# Designing a minibinder for a Penicillium CENP-V/GFA domain-containing protein

Target, a CENP-V/GFA domain-containing protein from Penicillium: MTSGSCACRYITYTTSKPPTYLVNCHCTTCRKQAGAPYQTWASFSADDIRWTTKPTEWRATDTATRSFCPRCGSIITMVLDRDPMSIDVAAGTLAEGETQIPPPSRHIFLQEKASWYHLPEDGAKRWDEWAPGLS

Starting binder: WSLASLRREYRRLQRQYERVRREFIDVRNRLNELYREEDDDDDDDDDEEEDRLERRWYELFRMLERLERQLARVRRMMRRAAQ

A model of the two together, with the target as the first chain:
């Protein structure tokens, strides 16, 4: 069990189970929204998350809704229409607690990787687009 | 291309989408179970099942992409036909 918050702590949540996996997404939208070479997403079942304050939603595409803190801009979630019971949470918002958070297992959308960033030798598997097992 | 015909096609595509979507979620869930187990399990049968499920995941993913595009197209045609 763990908790999480945005940078200013206006958005907070708790989780009842650890995330299924963590993934580093290098797609253009994730890079631009995060202001970073990639976004690390932690995957949860929506049933395992309790929101104290719900983040503000943004309909990013015809199939995806993202969310953020309206006060500090922290990126919070991404959800795809095809499975609204699977929710990705920005891993950087997770608190360090008794529950261990696994390292990211995959880099995805490397075909859109920032040219100025070199991937580390981190053991994560590498994919040009979607990896199997994702939503 | 009557509005009635478009509505029938939309419902047909929706039923197909839901069938594919259900299998996609089952396959994704099974893959994630296998991925969690691989630390302690070097079983060749699991490797073959994992490979098969990964191929099936890609097939279903591409089917969902096609169906999403088809549903979007039929929705646009229905809007035009209703004007």
């Amino acid at each position: 069990m763990t908790s999480g918050s945005c940078a200013c702590r206006y958005i907070t949540y708790t989780t009842s189970k650890p995330p299924t996996y963590l993934v580093n997404c290098h797609c253009t939208t994730c890079r631009k929204q995060a202001g970073a070479p990639y976004q690390t997403w932690a995957s949860f079942s929506a049933d395992d998350i309790r929101w104290t304050t719900k983040p503000t939603e943004w309909r990013a595409t015809d199939t995806a809704t993202r969310s953020f803190c309206p006060r500090c801009g922290s990126i919070i979630t991404m959800v795809l229409d095809r499975d609204p019971m699977s929710i990705d949470v920005a891993a950087g918002t997770l608190a360090e607690g008794e529950t261990q958070i696994p390292p990211p297992s995959r880099h995805i959308f490397l075909q859109e990787k920032a040219s100025w960033y070199h991937l580390p030798e981190d053991g994560a598997k590498r994919w040009d687009e979607w990896a199997p097992g994702l939503s | 291309w009557s509005l009635a015909s478009l509505r029938r096609e939309y419902r047909r595509l929706q039923r197909q989408y839901e069938r594919v979507r259900r299998e996609f979620i089952d396959v994704r869930n099974r893959l994630n179970e296998l991925y969690r187990e691989e630390d302690d399990d070097d079983d060749d049968d699991d490797d073959e099942e994992e490979d098969r499920l990964e191929r099936r995941w890609y097939e279903l993913f591409r089917m969902l992409e096609r169906l999403e595009r088809q549903l979007a197209r039929v929705r646009r045609m229905m809007r035009r036909a209703a004007q």

All structures and binding effects described here are computed, and only experiments could confirm them.

## Helix 1 and the target's R82, D83 and C-terminal tail

Trial 1 changes F to N at position 24 of the starting design, which serves as the current lead. Predicted affinity for the variant falls sharply. F24, on helix 1, lies against the target's R82 and S135, whereas the N24 variant has no reliable binding pose. A small polar amide probably cannot replace the broad surface of the ring.

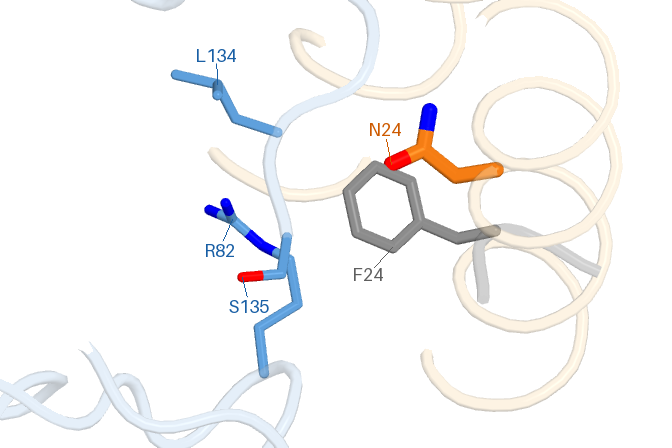
F to N at position 24 beside target R82, L134 and S135, with the old side chain gray, the new one orange and target residues blue. These views use one predicted model apiece and draw its polar contacts as dashes; some don't hold up in repeat predictions, and the text doesn't count them.

Trial 2 changes R to Q at position 28 and L to V at position 64. For predicted binding, the pair is harmful. R28 forms a salt bridge with target D83, which neutral Q28 reduces to a hydrogen bond, while V64 on helix 2 still meets target R82. The binder's W57 also loses its contacts with target L134, and F24 with S135. The missing charge is a plausible cause, though the substitutions are not separated.

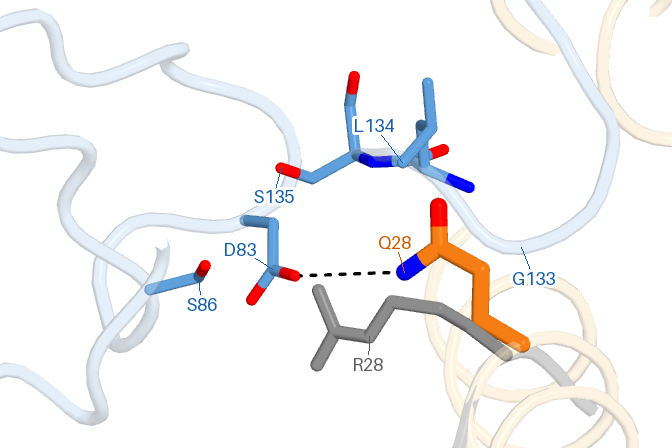
R to Q at position 28, with target D83, S86, G133, L134 and S135.

Trial 3 changes F to A at position 24, R to Y at 28 and W to M at 57. In this variant, the binder's modelled hold is much weaker, and no trustworthy pose emerges. The substitutions remove the F24 ring, the salt bridge to target D83 and the indole that spans target W130 through L134. Any of these losses could matter.

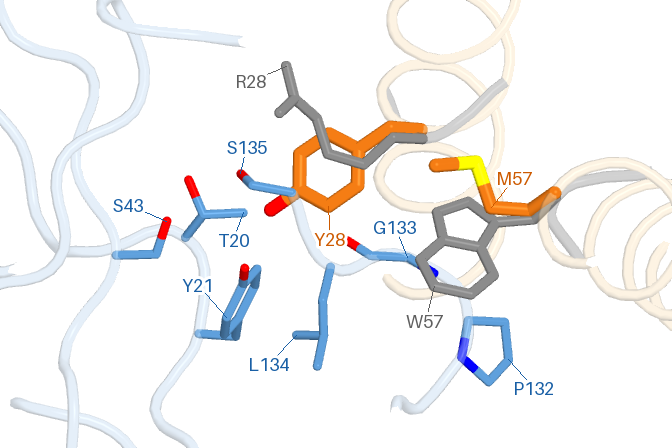
R to Y at position 28 and W to M at 57, overlaid on the lead's pose near target Y21 and P132 through S135.

## Both helices along the target's loops

Trial 4 changes E to K at position 54 and E to R at position 65, both on helix 2. Predicted affinity goes down. K54 rests on target P132 as E54 did, and R65 finds no stable partner where E65 grazed target R82. The binder's Y35 gains a hydrogen bond to the P132 backbone, but Y58 loses its bond to the W130 backbone and R28 leaves L134. Either charge reversal could be responsible.

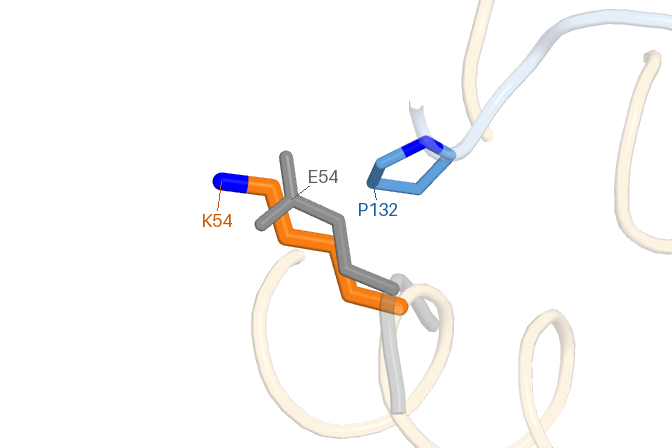
E to K at position 54, with target P132.

Trial 5 changes E to L at position 68. For predicted binding, this is very harmful. E68 sits against target T63 and forms a salt bridge with R82, and with leucine the complex cannot be modelled with confidence. The likely reason is that leucine offers the arginine no countercharge.

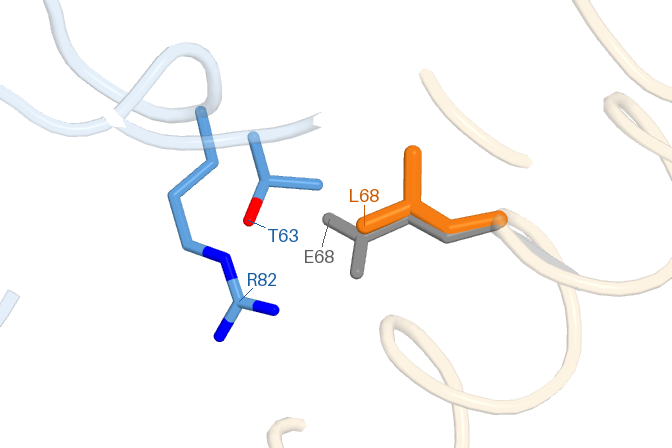
E to L at position 68, overlaid on the lead's pose with target T63 and R82.

Trial 6 changes E to Y at position 54. The binder's expected hold is far weaker, and its placement becomes uncertain. Aromatic rings often stack well on proline, so the E54 contact with target P132 does not explain this alone. Added bulk or lost charge may be at fault.

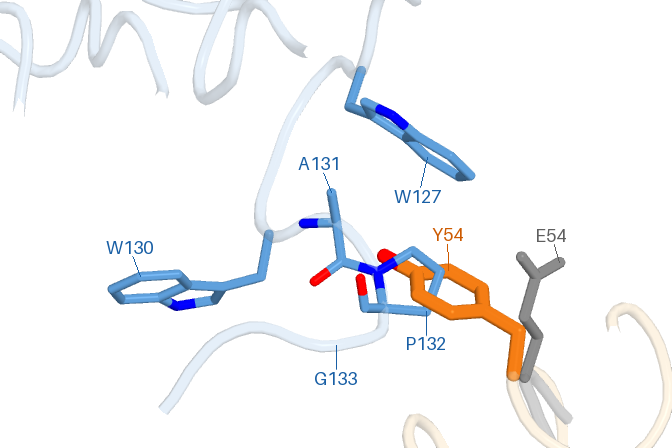
E to Y at position 54, overlaid on the lead's pose with target W127 and W130 through G133.

Trial 7 changes R to W at position 28. Predicted affinity drops steeply, with no dependable pose. R28 reaches target D83 while running along G133 and L134. A rigid, neutral indole cannot form that salt bridge and may crowd the site.

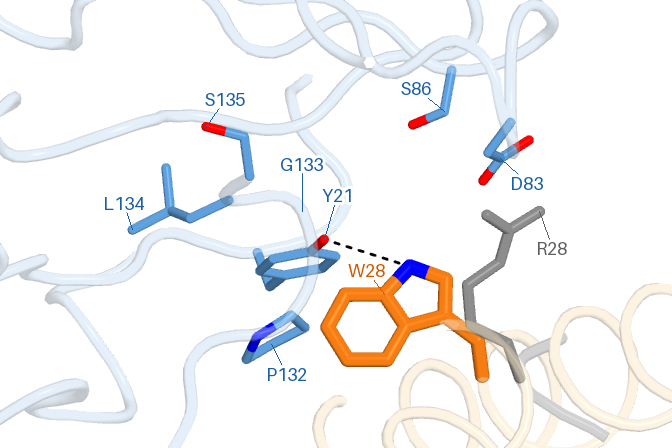
R to W at position 28, with target Y21, D83, S86 and P132 through S135.

Trial 8 changes E to R at position 54. For computed binding, the substitution is severely harmful, leaving no convincing pose to compare with the E54 contact on target P132. Lysine, tyrosine and arginine all remove an acid and lengthen the side chain. Target R106 lies nearby and might favor a negative charge, although E54 shows no salt bridge to it.

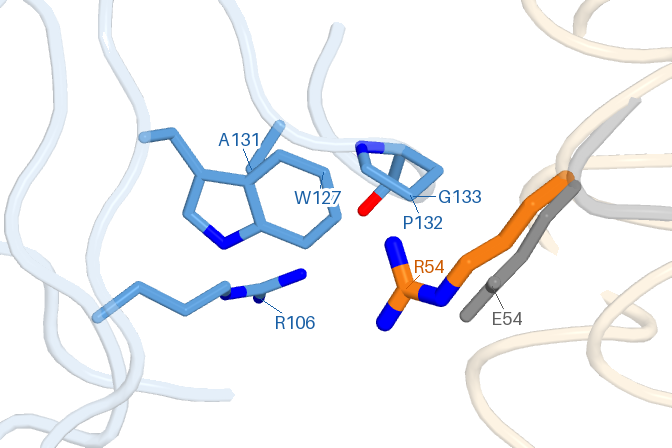
E to R at position 54, overlaid on the lead's pose with target R106, W127 and A131 through G133.

Trial 9 changes Y to F at position 17, I to L at 25 and Y to H at 58. The modelled hold is much weaker, and the binder has no well-defined position. In the current lead, Y17 brushes target R82, I25 touches D83, and Y58 covers P132 while hydrogen bonding to the W130 backbone. Histidine may be too short for that bond, but its effect is not isolated.

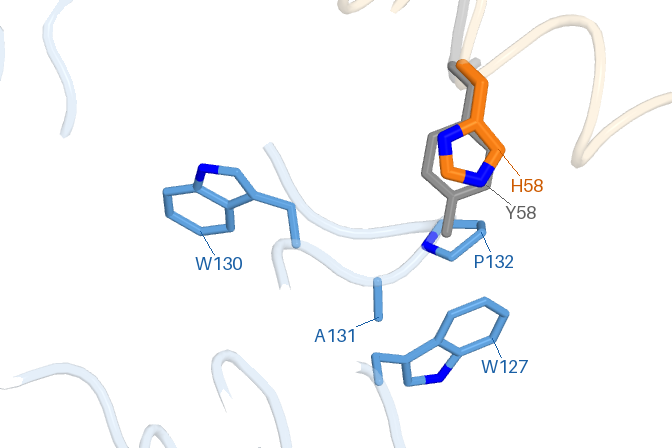
Y to H at position 58, with target W127, W130, A131 and P132.

## The region around target D83 and W130

Trial 10 changes R to K at position 28. Predicted affinity goes up, and the variant becomes the current lead. K28 keeps the salt bridge to target D83 and the packing on G133 and L134, but gives up the hydrogen bond to S135. The contacts do not explain the gain, though lysine's slimmer tip may fit more easily. Taken with the glutamine and tryptophan variants, this suggests a preference for a flexible, positively charged side chain.

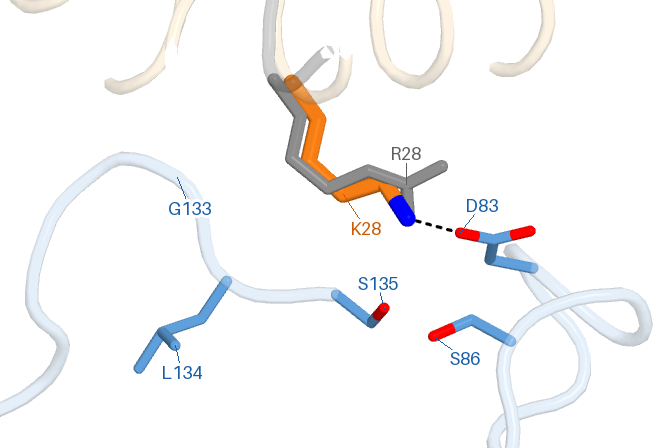
R to K at position 28, with target D83, S86, G133, L134 and S135.

Trial 11 changes K to Y at position 28, N to K at 32 and W to I at 57. For predicted binding, the combination is very harmful, and no credible pose remains. It removes the charge facing target D83, the amide bonded to the G133 backbone and the indole bonded to the L134 backbone. Their separate costs are unknown.

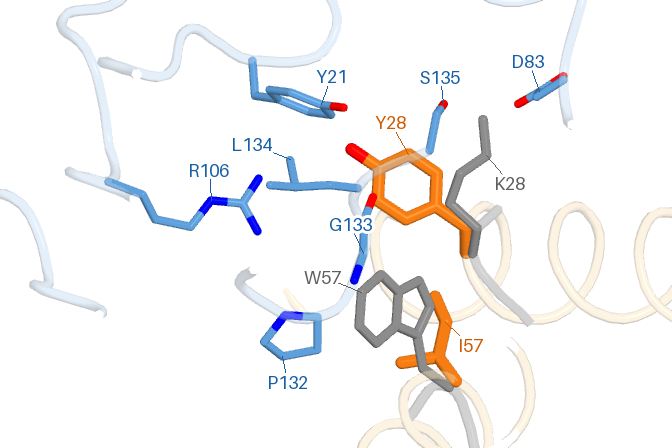
K to Y at position 28 and W to I at 57, overlaid on the lead's pose with target Y21, D83, R106 and P132 through S135.

Trial 12 changes I to L at position 25 and E to R at position 65. The binder's computed hold is stronger, so both carry into the current lead. L25 meets target D83 as isoleucine did, and R65 packs against target W130, where E65 had no lasting contact. Arginine suits an aromatic face, and leucine favors helices, so either could help. Each appeared earlier in a weaker variant, which shows why a combination is a poor verdict on its members.

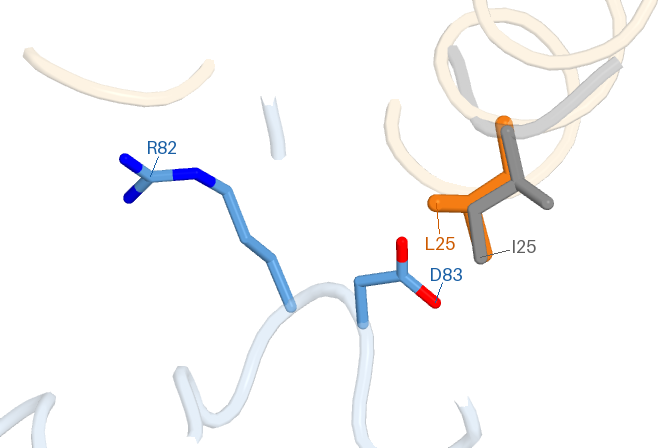
I to L at position 25, with target R82 and D83.

Trial 13 changes A to G at position 4, E to A at 48 and F to H at 61. Predicted affinity rises, and all three join the current lead. Positions 4 and 48 make no steady target contact before or after. H61 preserves the packing of F61 on target W130 and adds a hydrogen bond to R82, as a ring with polar nitrogens can. Farther along helix 2, A72 now touches target D62 and R76 forms a salt bridge with it. H61 is the most direct explanation, but it is not tested alone.

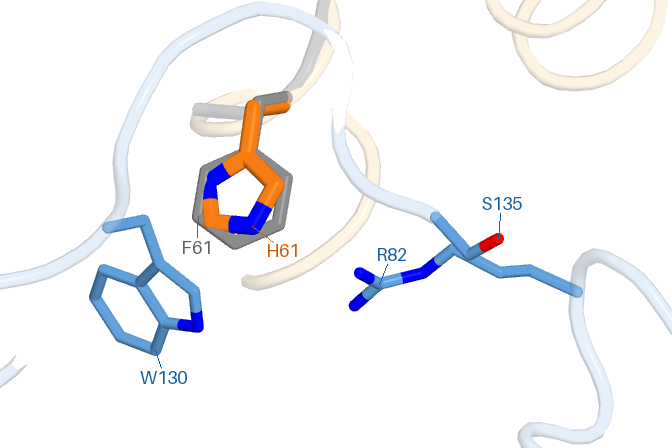
F to H at position 61, with target R82, W130 and S135.

## Side chains around target R82 and P132

Trial 14 changes F to L at position 24, Y to H at 35 and E to L at 54. For predicted binding, the set is strongly harmful, and the pose becomes unreliable. It replaces the ring against target R82 and S135, a tyrosine that skims R106, P132 and G133, and the glutamate on P132. The result fits the earlier sensitivity of positions 24 and 54 without singling out either.

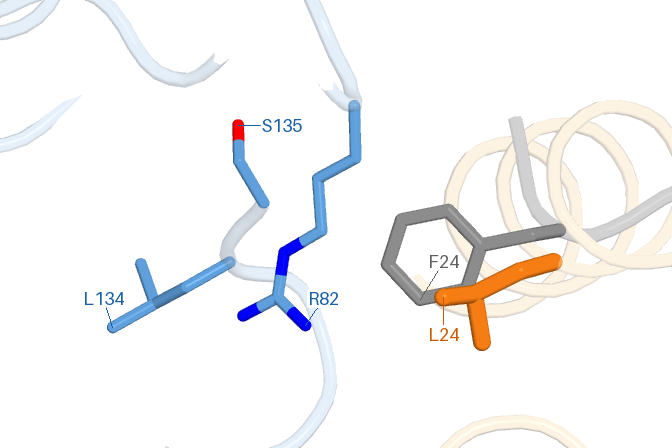
F to L at position 24, with target R82, L134 and S135.

Trial 15 changes R to Y at position 21 of the binder. The modelled hold is far weaker. Like arginine, the tyrosine packs on target R82 and hydrogen bonds to its backbone, and K28 gains a bond to S135. However, F24 loses contact with target R82, L25 with D83 and R65 with W130. The stiff ring may keep its own contacts at the cost of shifting the rest of the binder.

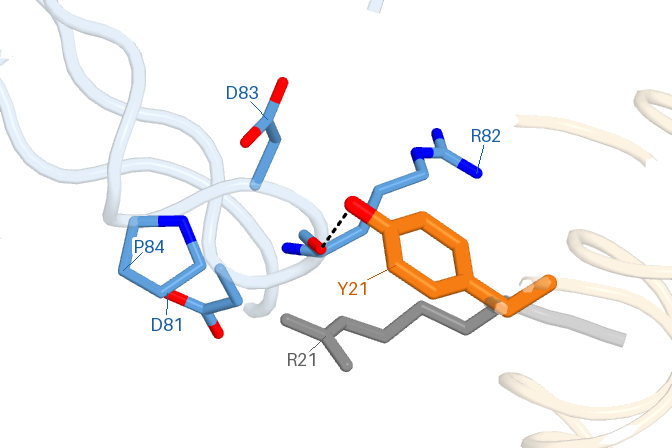
R to Y at position 21, with target D81 through P84.

Trial 16 changes E to L at position 68, now on the updated lead. Predicted affinity goes down, less severely than in trial 5. L68 only grazes target T63, and the salt bridge to R82 is gone. Although N32 picks up contact with target Y21, R65 leaves W130, and A72 and R76 leave D62. This suggests that E68 helps seat this end of helix 2.

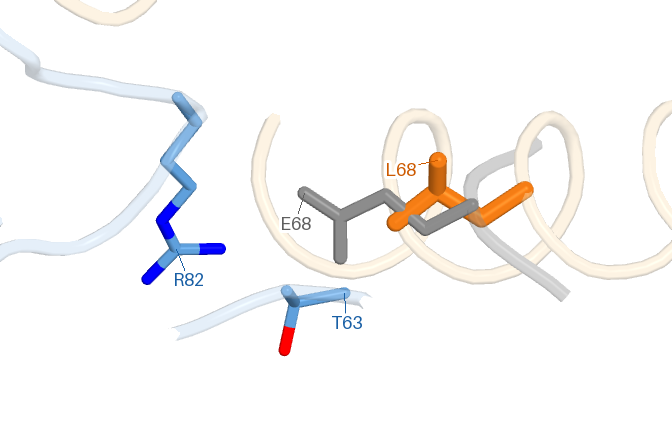
E to L at position 68, with target T63 and R82.

Trial 17 changes L to V at position 64. For predicted binding, this is essentially inconsequential, and the current lead stays. V64 packs on target R82, which L64 scarcely reaches in this lead, but F24 loses its R82 contact and Y58 its bond to the W130 backbone. These changes may offset each other. The result also points to glutamine as the likelier problem in trial 2, though the backgrounds differ.

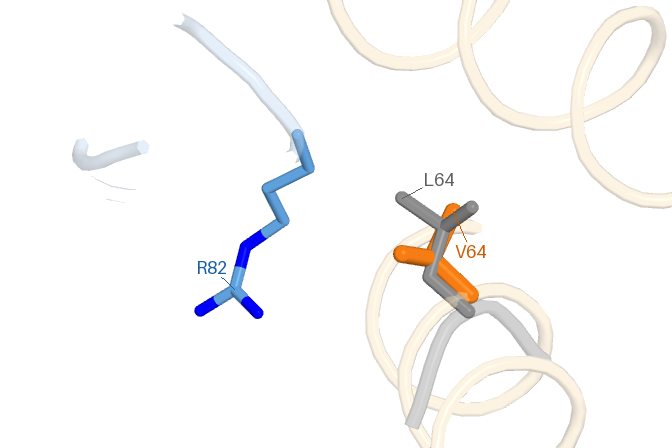
L to V at position 64, with target R82.

## What the target favors

The best design comes from trial 13. It carries G4, L25, K28, A48, H61 and R65, has a confidently modelled interface and is predicted to bind far better than the starting design.

Its sequence is: WSLGSLRREYRRLQRQYERVRREFLDVKNRLNELYREEDDDDDDDDDAEEDRLERRWYELHRMLRRLERQLARVRRMMRRAAQ

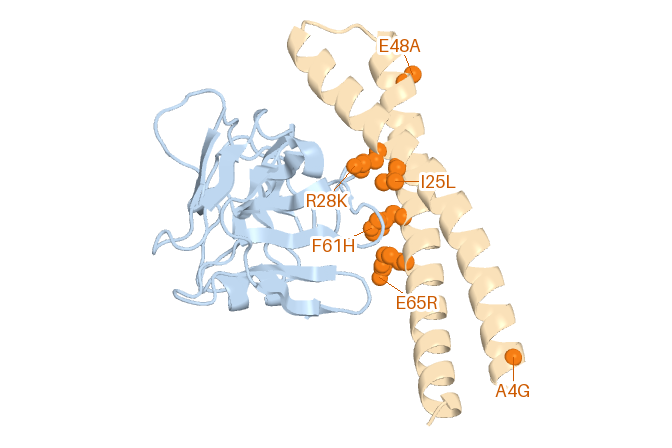
The whole final complex, with the target pale blue, the binder pale orange and side chains that differ from the start as orange spheres.

The predictions favor surrounding target R82 with complementary side chains: a flexible arginine at binder position 21, an aromatic ring at 24, an acid at 68 and probably a polar ring at 61. Facing target D83, they favor a positive charge at 28, with lysine ahead of arginine.

Along the target's tail, the preferred models use N32, W57 and Y58 to hydrogen bond with the backbone, while W57 lies across W130 through L134. These binder residues are replaced only in combinations, so their individual importance is inferred. Glutamate is favored at 54 for reasons the contacts leave unclear. R65 on target W130 and R76 paired with target D62 extend the interface, and 64 accepts leucine or valine.

The predictions argue against aromatics at 21, 28 or 54, a small polar residue at 24, arginine at 54 and removal of the acid at 68. They also favor checking the whole interface after each substitution, since a side chain can keep its own contacts while others lose theirs.